A binder to this site on a bacterial plasmid stabilization system protein faced a mixed chemical problem. The largely helical surface placed nonpolar side chains, which favor burial, beside acidic ones, which are costly to strip of water.

Target sequence: MGERRVRWTETARRDLDAIVNSIAEDSVENALAVLERLRERAESLQVAAGRGRVVPELRGLDVLQYREVIEQPWRIVYRIEADHVLVMAVRDGRRELRSLLLERLVRS

Starting antibody Fv: VH: QVQLQESGPGLVKPSQTLSLTCTVSGYSITGYYAWNWIRQHPGKGLEWIGYILYNGSTNYNPSLKSRVTISRDTSKNQFSLKLSSVTAADTAVYYCARLGGSDDYWGQGTLVTVSS VL: DVVMTQSPLSLPVTLGQPASISCRSSQSVVDSNGNDLLEWFQQRPGQSPRLLIYGGSNRASGVPDRFSGSGSGTDFTLKISRVEAEDVGVYYCYQSKKRTRTFGQGTKLEIK

Predicted complex (target, then binder):
């Protein structure tokens, strides 16, 4: 097996809901399409999960266990576990993320 | 592939509740789509009734909103329409449909007649 | 609600000739990305509707290239370059920009 199941934290699921709520004021159809793109990108981590780069904001702080893949403009932040990939956050890449990711990941 | 099929009584008495179920195969109703009910009166055009989203959120045609409930049963991969207090004016072919994006899937349609 | 107004409502066409159907919306159906949330459906006699055009101008899979969509914002057109016998039916425009979805009244295409 070279494949891991992809799982989502409750906070990552809430990130998706926030994205839907923001977009759906303009278009429910576009919000649904964005969710599907994000789901597909995250599911692709079932194989070759190491291909995502270490989150740069965290790398500079010597925090190396979190990686990301991009579905523009969104950043999908995840951690590789022994038997699964855990999606930790989905955030707009145009926003400052360092403080948010530190608070979320420290407050485990 | 994705298939939708309507089921339910073809005859409903006035003042009762019309109840239909759409059974979906080949795709989960928790997928990121809107799951629609649409009807067509005899010899007339299409009228959108409402949808239920992947997360259970609903939206209804304002002209029908006071009488419509759309719900789902994710364990059976089904979504359903209830239309209360029916009259002969609710006689129509009822369709379920997954709409949006570059493709569409419709049920075959089921005629519901409201008559004493 | 967004009112979708089609013109004409009845369209007799000679076989092999072009046909054109107009759809106007009472409000813009463009999302913030510039996408027109406007579809055209065809309903042949006795059948369920099927998608012809999505996003105002994109043909759905399996739709012949004699069908084309154009327009933007509030003003849209469906064209059939050469009408064939199988094109008989009713054509609907439909918007999904607003939560309350709406169809046009339908245009019945017939062969003269």
């Amino acid at each position: 097996m070279g494949e891991r199941r992809v799982r989502w934290t409750e906070t990552a699921r809430r990130d998706l809901d926030a994205i839907v709520n923001s977009i759906a004021e303009d278009s429910v159809e576009n919000a649904l399409a964005v969710l599907e793109r994000l789901r597909e990108r995250a599911e692709s981590l079932q194989v070759a999960a190491g291909r995502g780069r270490v989150v740069p904001e965290l790398r500079g702080l010597d925090v190396l266990q979190y990686r990301e893949v991009i579905e523009q403009p969104w950043r999908i932040v995840y951690r590789i576990e022994a038997d699964h990939v855990l999606v930790m956050a989905v955030r707009d890449g145009r926003r400052e993320l360092r403080s948010l990711l530190l608070e979320r990941l420290v407050r485990s | 592939q994705v298939q939708l099929q309507e089921s339910g009584p073809g005859l409903v008495k006035p003042s009762q509740t019309l109840s239909l179920t759409c059974t979906v195969s080949g795709y989960s109703i928790t997928g990121y789509y809107a799951w629609n009910w649409i009807r067509q009166h005899p010899g007339k055009g299409l009228e959108w009734i409402g949808y239920i989203l992947y997360n259970g959120s609903t939206n209804y045609n304002p002209s029908l909103k006071s009488r419509v409930t759309i719900s789902r049963d994710t364990s059976k991969n089904q979504f359903s329409l209830k239309l209360s207090s029916v009259t002969a004016a609710d006689t129509a072919v009822y369709y379920c449909a997954r709409l949006g994006g570059s493709d569409d899937y419709w049920g075959q349609g089921t005629l519901v007649t409201v008559s004493s | 609600d967004v009112v979708m107004t089609q013109s004409p409502l009845s369209l007799p066409v000679t076989l092999g000739q072009p046909a054109s159907i107009s759809c106007r919306s009472s409000q813009s159906v463009v999302d913030s990305n510039g996408n027109d949330l406007l579809e055209w459906f065809q309903q042949r006699p006795g059948q369920s509707p099927r998608l012809l055009i999505y996003g105002g101008s994109n043909r759905a899979s399996g739709v012949p290239d004699r069908f084309s969509g154009s327009g933007s914002g509030t003003d849209f057109t469906l064209k059939i370059s050469r009408v064939e016998a199988e094109d008989v039916g009713v054509y609907y425009c439909y918007q999904s920009k607003k939560r309350t979805r709406t169809f046009g009244q339908g245009t019945k295409l017939e062969i003269k």

Residues were numbered sequentially along each chain, not by an antibody scheme. All structures and effects were computed, and none was confirmed by experiment.

The first variant changed heavy-chain Asn55 to Asp, Asn59 to Ser and Asp104 to Ala, at positions with no steady target contact. Predicted affinity fell sharply from that of the starting design, and the complex could not be modelled reliably. The contacts did not explain the loss.

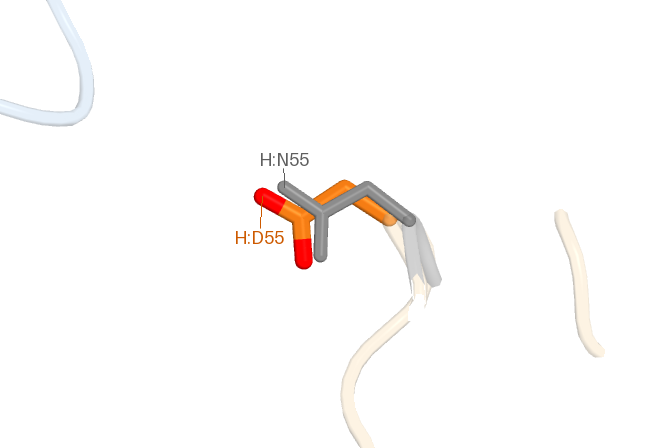
Heavy-chain Asn55 to Asp laid onto the earlier pose, old side chain gray and new orange, with no target residue (otherwise blue) near enough to draw. Only one of the repeated predictions is pictured each time, with dashes for its possible hydrogen bonds; a bond that most other predictions lack is treated as absent in the text.

Heavy-chain Ala34, which only grazed target Leu32, was mutated to Leu. Predicted affinity rose, and this variant became the current lead. The leucine packed against target Val28 and Glu29, probably filling space that alanine had left open. Elsewhere, light-chain Leu37 met target Ser27, while light-chain Ser96 and Arg101 stopped packing against target Glu29.

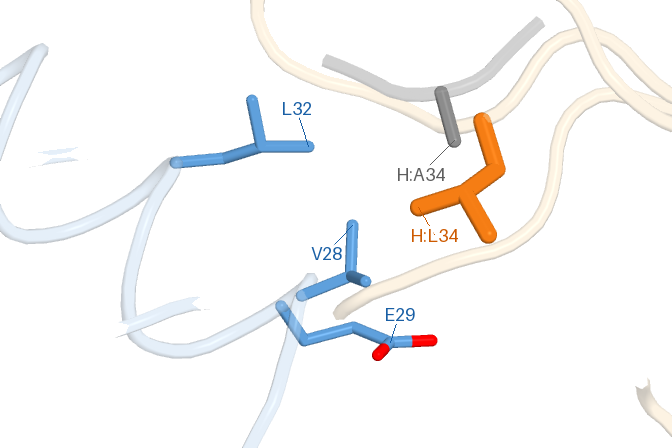
Heavy-chain Ala34 to Leu, with target Val28, Glu29 and Leu32.

Heavy-chain Leu34 to Ala, at the contact with target Val28 and Glu29, was combined with light-chain Val30 to Leu and Asn35 to Asp, where there was no lasting contact. The set was predicted to be very harmful, and no dependable binding mode emerged. Lost leucine packing may have contributed, but its share was not isolated.

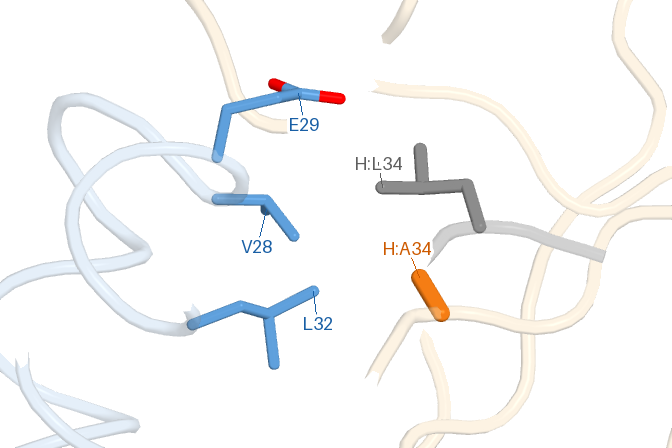
Heavy-chain Leu34 to Ala, with target Val28, Glu29 and Leu32.

Heavy-chain Tyr54 to Met replaced a ring that lay against target Leu32 and Leu35. Predicted affinity fell far below that of the current lead, leaving the binder's placement uncertain. A flexible methionine probably could not reproduce the broad, rigid face that tyrosine offered these leucines.

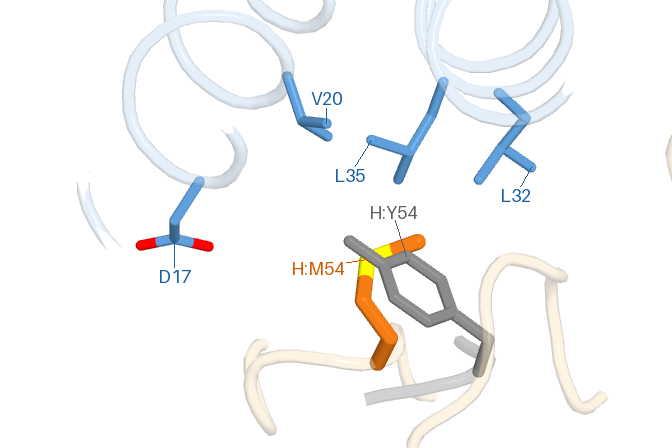
Heavy-chain Tyr54 to Met, with target Asp17, Val20, Leu32 and Leu35.

The next variant carried heavy-chain Tyr51 to Phe and Leu53 to Val, with light-chain Ser32 to Thr. The tyrosine had brushed target Val28, the leucine had packed against it, and the serine had hydrogen-bonded to target Asp26. Together the mutations were predicted to be strongly harmful, and they yielded no reliable complex. Their conservative nature suggested that at least one position was sensitive to small changes.

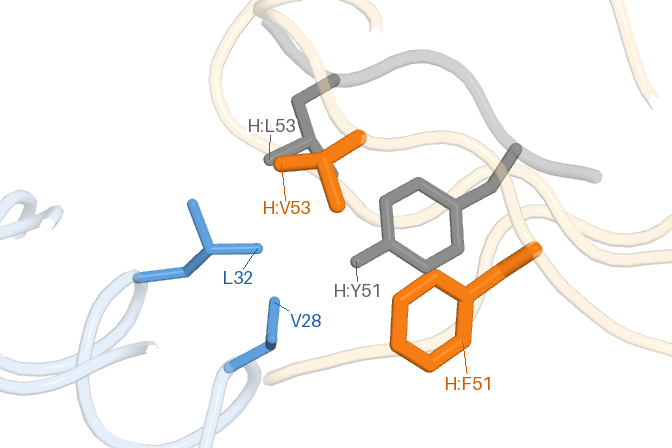
Heavy-chain Leu53 to Val and Tyr51 to Phe, with target Val28 and Leu32.

Heavy-chain Leu53, resting against target Val28, was then mutated alone to Phe. Predicted affinity fell. The ring reached target Ala24, Val28 and Leu32, but the binder shifted. Heavy-chain Tyr32 gained target Asp17 and Val20 while losing Glu36, and heavy-chain Leu34 and Tyr54 lost target Glu29 and Leu32, respectively. The added bulk apparently disturbed more useful packing than it supplied.

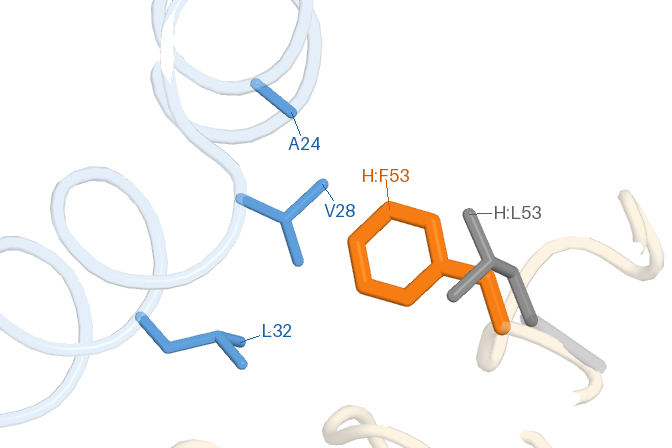
Heavy-chain Leu53 to Phe, the old binder laid onto the new pose, with target Ala24, Val28 and Leu32.

Heavy-chain Leu34 to Val was joined by light-chain Asp31 to Ser and Arg101 to Lys. The leucine had contacted target Val28 and Glu29, the aspartate had hydrogen-bonded to target Asn30 near the like-charged Asp26, and the arginine had formed a salt bridge with target Glu29. Predicted affinity fell steeply, with no trustworthy structure to inspect. Any relief of charge repulsion seemed to be outweighed by other losses.

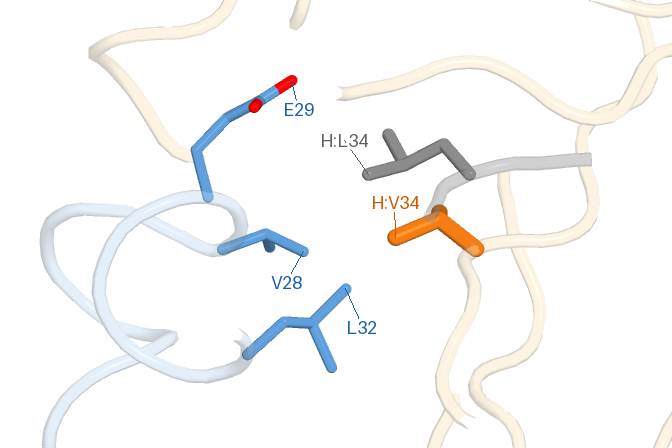
Heavy-chain Leu34 to Val, with target Val28, Glu29 and Leu32.

Heavy-chain Leu34 to Val was also tested with heavy-chain Gly101 to Asn and light-chain Ser32 to Arg. The leucine had covered target Val28 and Glu29, the glycine had skimmed that glutamate, and the serine had hydrogen-bonded to target Asp26. The combination was predicted to be helpful and became the current lead. Both valine and asparagine packed against target Glu29. The arginine kept the backbone hydrogen bond to target Asp26, added packing and a salt bridge there, and bonded to the backbone of target Ser22. Better charge pairing and packing were plausible causes, although no single mutation could be credited.

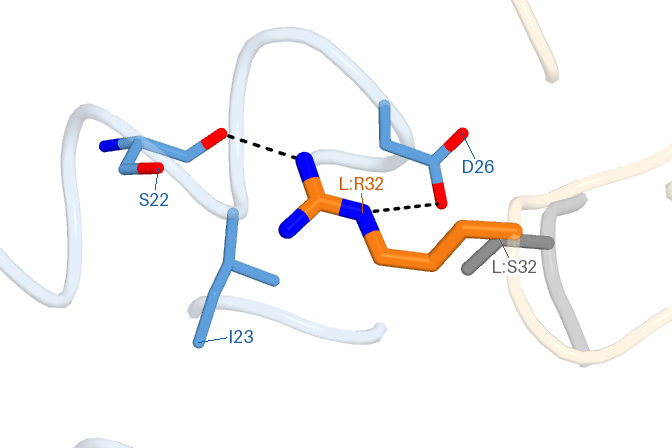
Light-chain Ser32 to Arg, with target Ser22, Ile23 and Asp26.

Light-chain Val29 to Leu, Arg32 to Ser and Lys97 to Arg followed. The valine had no stable partner, the arginine had engaged target Ser22 and Asp26, and the lysine had held target Asp26 by a salt bridge and a hydrogen bond to its backbone. Predicted affinity fell. Light-chain Arg97 preserved the lysine's interactions, whereas the serine retained only hydrogen bonds to target Asp26. The lost salt bridge may have mattered in this combination.

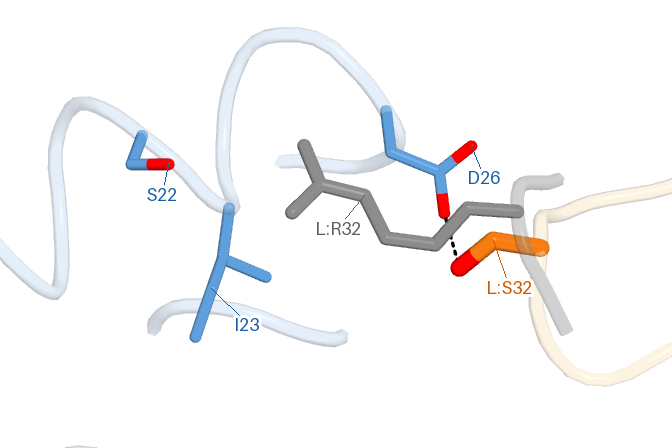
Light-chain Arg32 to Ser, with target Ser22, Ile23 and Asp26.

Light-chain Leu37 to Arg altered a residue in marginal contact with target Asp26 and Ser27. The mutation was predicted to be harmless but offered no clear gain, so it was not kept. The arginine hydrogen-bonded to target Asn30, while light-chain Arg99 lost a salt bridge with target Glu25, and the two effects may have cancelled.

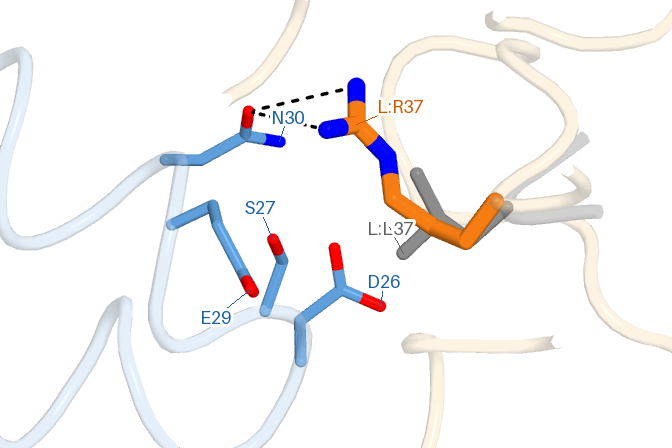
Light-chain Leu37 to Arg, with target Asp26, Ser27, Glu29 and Asn30.

Heavy-chain Val34, which sat against target Glu29, was changed to Phe. A large fall in predicted affinity followed, and the binder could not be placed with confidence. Since leucine and valine had both been accommodated, the ring was probably too bulky.

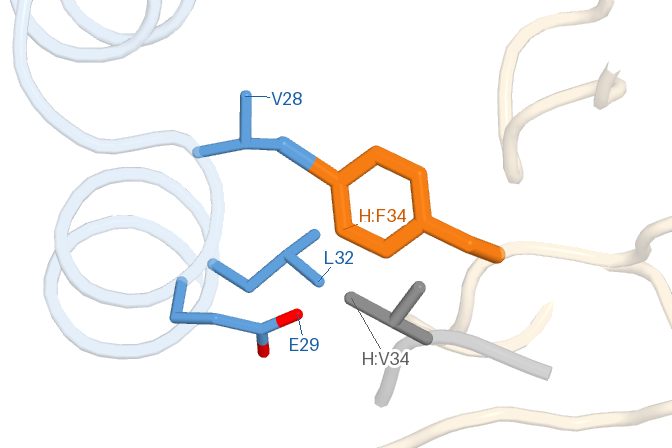
Heavy-chain Val34 to Phe, with target Val28, Glu29 and Leu32.

Another variant combined light-chain Asn33 to Lys, Leu37 to Arg and Lys97 to Arg. The asparagine had lightly touched target Asn30, the leucine had grazed target Asp26 and Ser27, and the lysine had paired with that aspartate. This set was predicted to be harmful. The new arginines formed salt bridges with target Glu29 and Asp26, respectively, but light-chain Arg32 lost target Ser22 and light-chain Arg99 lost target Glu25. Extra positive charge evidently did not suffice, perhaps because it unsettled existing pairs.

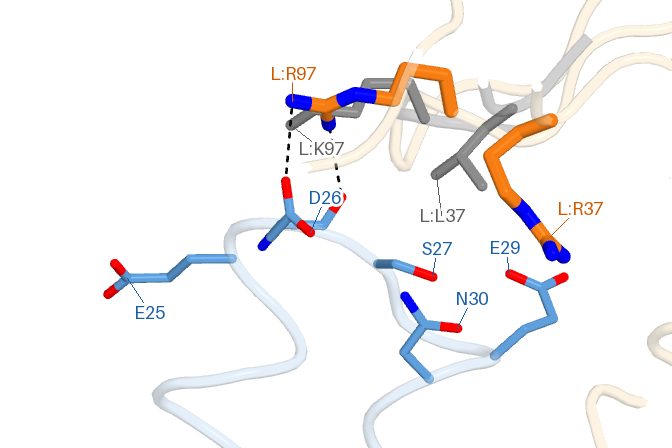
Light-chain Lys97 to Arg and Leu37 to Arg, with target Glu25, Asp26, Ser27, Glu29 and Asn30.

Light-chain Arg32 to Ser and Leu37 to Arg were next combined with light-chain Lys98 to Gly. The outgoing arginine had bonded to target Ser22 and Asp26, the leucine had brushed target Asp26 and Ser27, and the lysine had no persistent contact. Predicted affinity rose, and all three mutations entered the current lead. Light-chain Arg37 packed and formed a salt bridge with target Glu29, the serine hydrogen-bonded to target Asp26, and the glycine backbone bonded to that aspartate's backbone. Heavy-chain Tyr54 gained target Asp17 and Val20, although heavy-chain Val34 lost target Glu29. Glycine may have let its loop settle more favorably, but it was not tested alone.

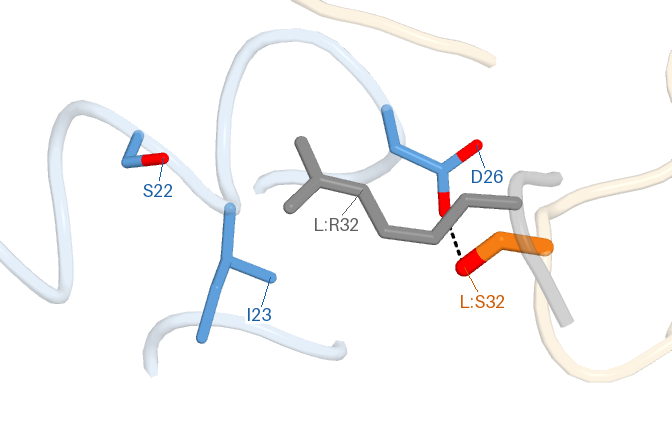
Light-chain Arg32 to Ser, with target Ser22, Ile23 and Asp26.

Heavy-chain Tyr33 to Phe accompanied light-chain Asp31 to Gln and Gly98 to Val. The tyrosine had scarcely reached target Leu32, the aspartate had bonded to target Asn30, and the glycine to the backbone of target Asp26. The variant was predicted to be severely harmful and gave no credible arrangement of the chains. Valine may have disfavored the backbone shape that glycine allowed, though the other mutations could also have been responsible.

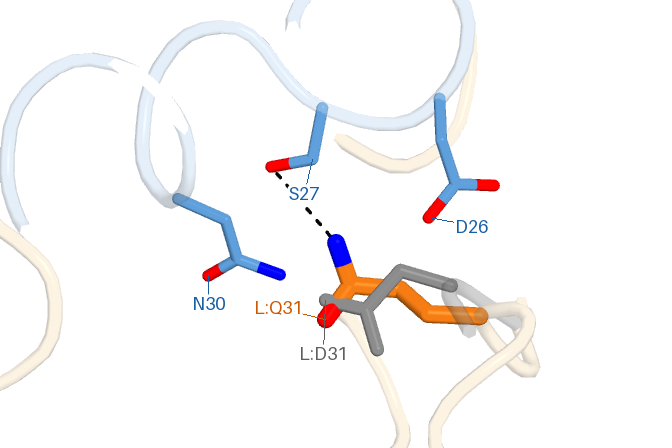
Light-chain Asp31 to Gln, with target Asp26, Ser27 and Asn30.

Heavy-chain Tyr54 to Lys was made with light-chain Asp31 to Tyr and Lys97 to Asp. The original residues had engaged, in turn, target Asp17, Val20, Leu32 and Leu35; target Asn30; and target Asp26. Predicted affinity fell greatly and the binder moved. The new lysine formed a salt bridge with target Asp17 and the new tyrosine met target Glu29, but light-chain Asp97 found no partner, and heavy-chain Tyr32 lost target Leu35, Glu36 and Arg39. Lost aromatic packing and a reversed charge beside an acidic patch were likely contributors.

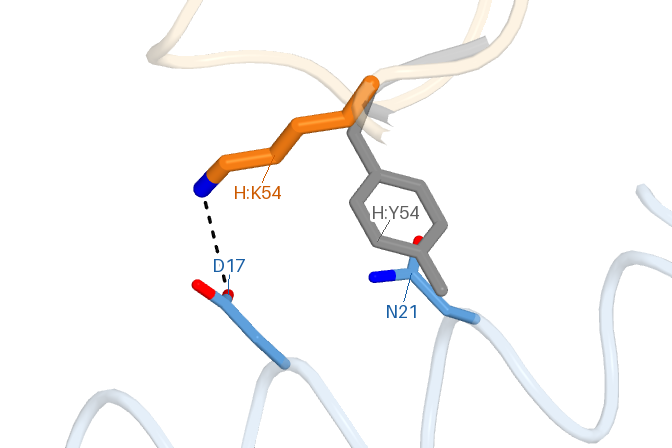
Heavy-chain Tyr54 to Lys, the old binder laid onto the new pose, with target Asp17 and Asn21.

Light-chain Arg37, which packed and paired with target Glu29, was mutated alone to Val. The change was predicted to be very harmful. Valine made no steady contact, and light-chain Lys97 also lost its salt bridge with target Asp26. In the current lead, the arginine thus appeared to support a wider polar network, although it had brought no gain over leucine in an earlier background.

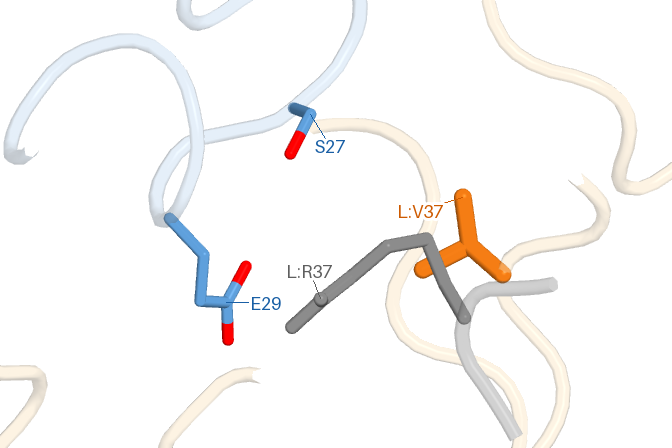
Light-chain Arg37 to Val, with target Ser27 and Glu29.

The best design overall carried heavy-chain Ala34 to Val and Gly101 to Asn, with light-chain Leu37 to Arg and Lys98 to Gly. Its predicted affinity was far above that of the start, and its interface was modelled confidently.

Final sequence: VH: QVQLQESGPGLVKPSQTLSLTCTVSGYSITGYYVWNWIRQHPGKGLEWIGYILYNGSTNYNPSLKSRVTISRDTSKNQFSLKLSSVTAADTAVYYCARLGNSDDYWGQGTLVTVSS VL: DVVMTQSPLSLPVTLGQPASISCRSSQSVVDSNGNDRLEWFQQRPGQSPRLLIYGGSNRASGVPDRFSGSGSGTDFTLKISRVEAEDVGVYYCYQSKGRTRTFGQGTKLEIK

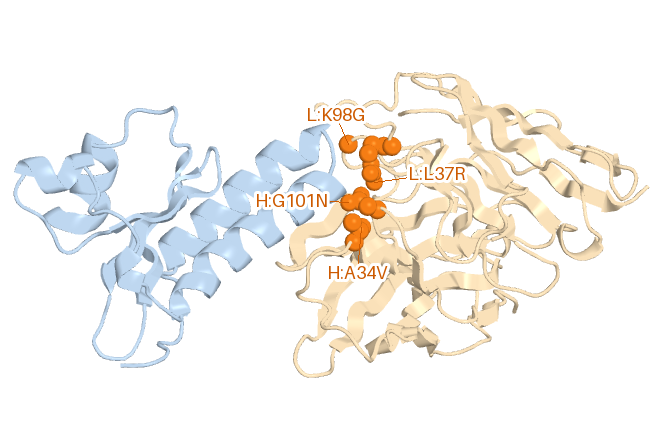
The final complex, target pale blue and binder pale orange, with side chains that differ from the start as orange spheres.

The predictions favored a heavy chain that covered the nonpolar surface. Heavy-chain Tyr54 spanned target Val20, Leu32 and Leu35 and, with heavy-chain Asn55, hydrogen-bonded to target Asp17. Heavy-chain Tyr32 lay along target Leu35, Glu36 and Arg39, while heavy-chain Tyr51 and Leu53 covered target Val28. A medium aliphatic side chain suited heavy-chain position 34.

For the acidic surface, they favored precisely placed cations and hydrogen bonds. Light-chain Arg37 and Arg101 paired with target Glu29, and light-chain Lys97, Ser32 and the Gly98 backbone held target Asp26. The predictions argued against phenylalanine at heavy-chain positions 34 and 53, loss of the ring at heavy-chain position 54, and valine in place of light-chain Arg37. Less certainly, because the mutations came in groups, they also disfavored replacing light-chain Asp31 or Gly98, an acid at light-chain position 97, and indiscriminate addition of positive charge.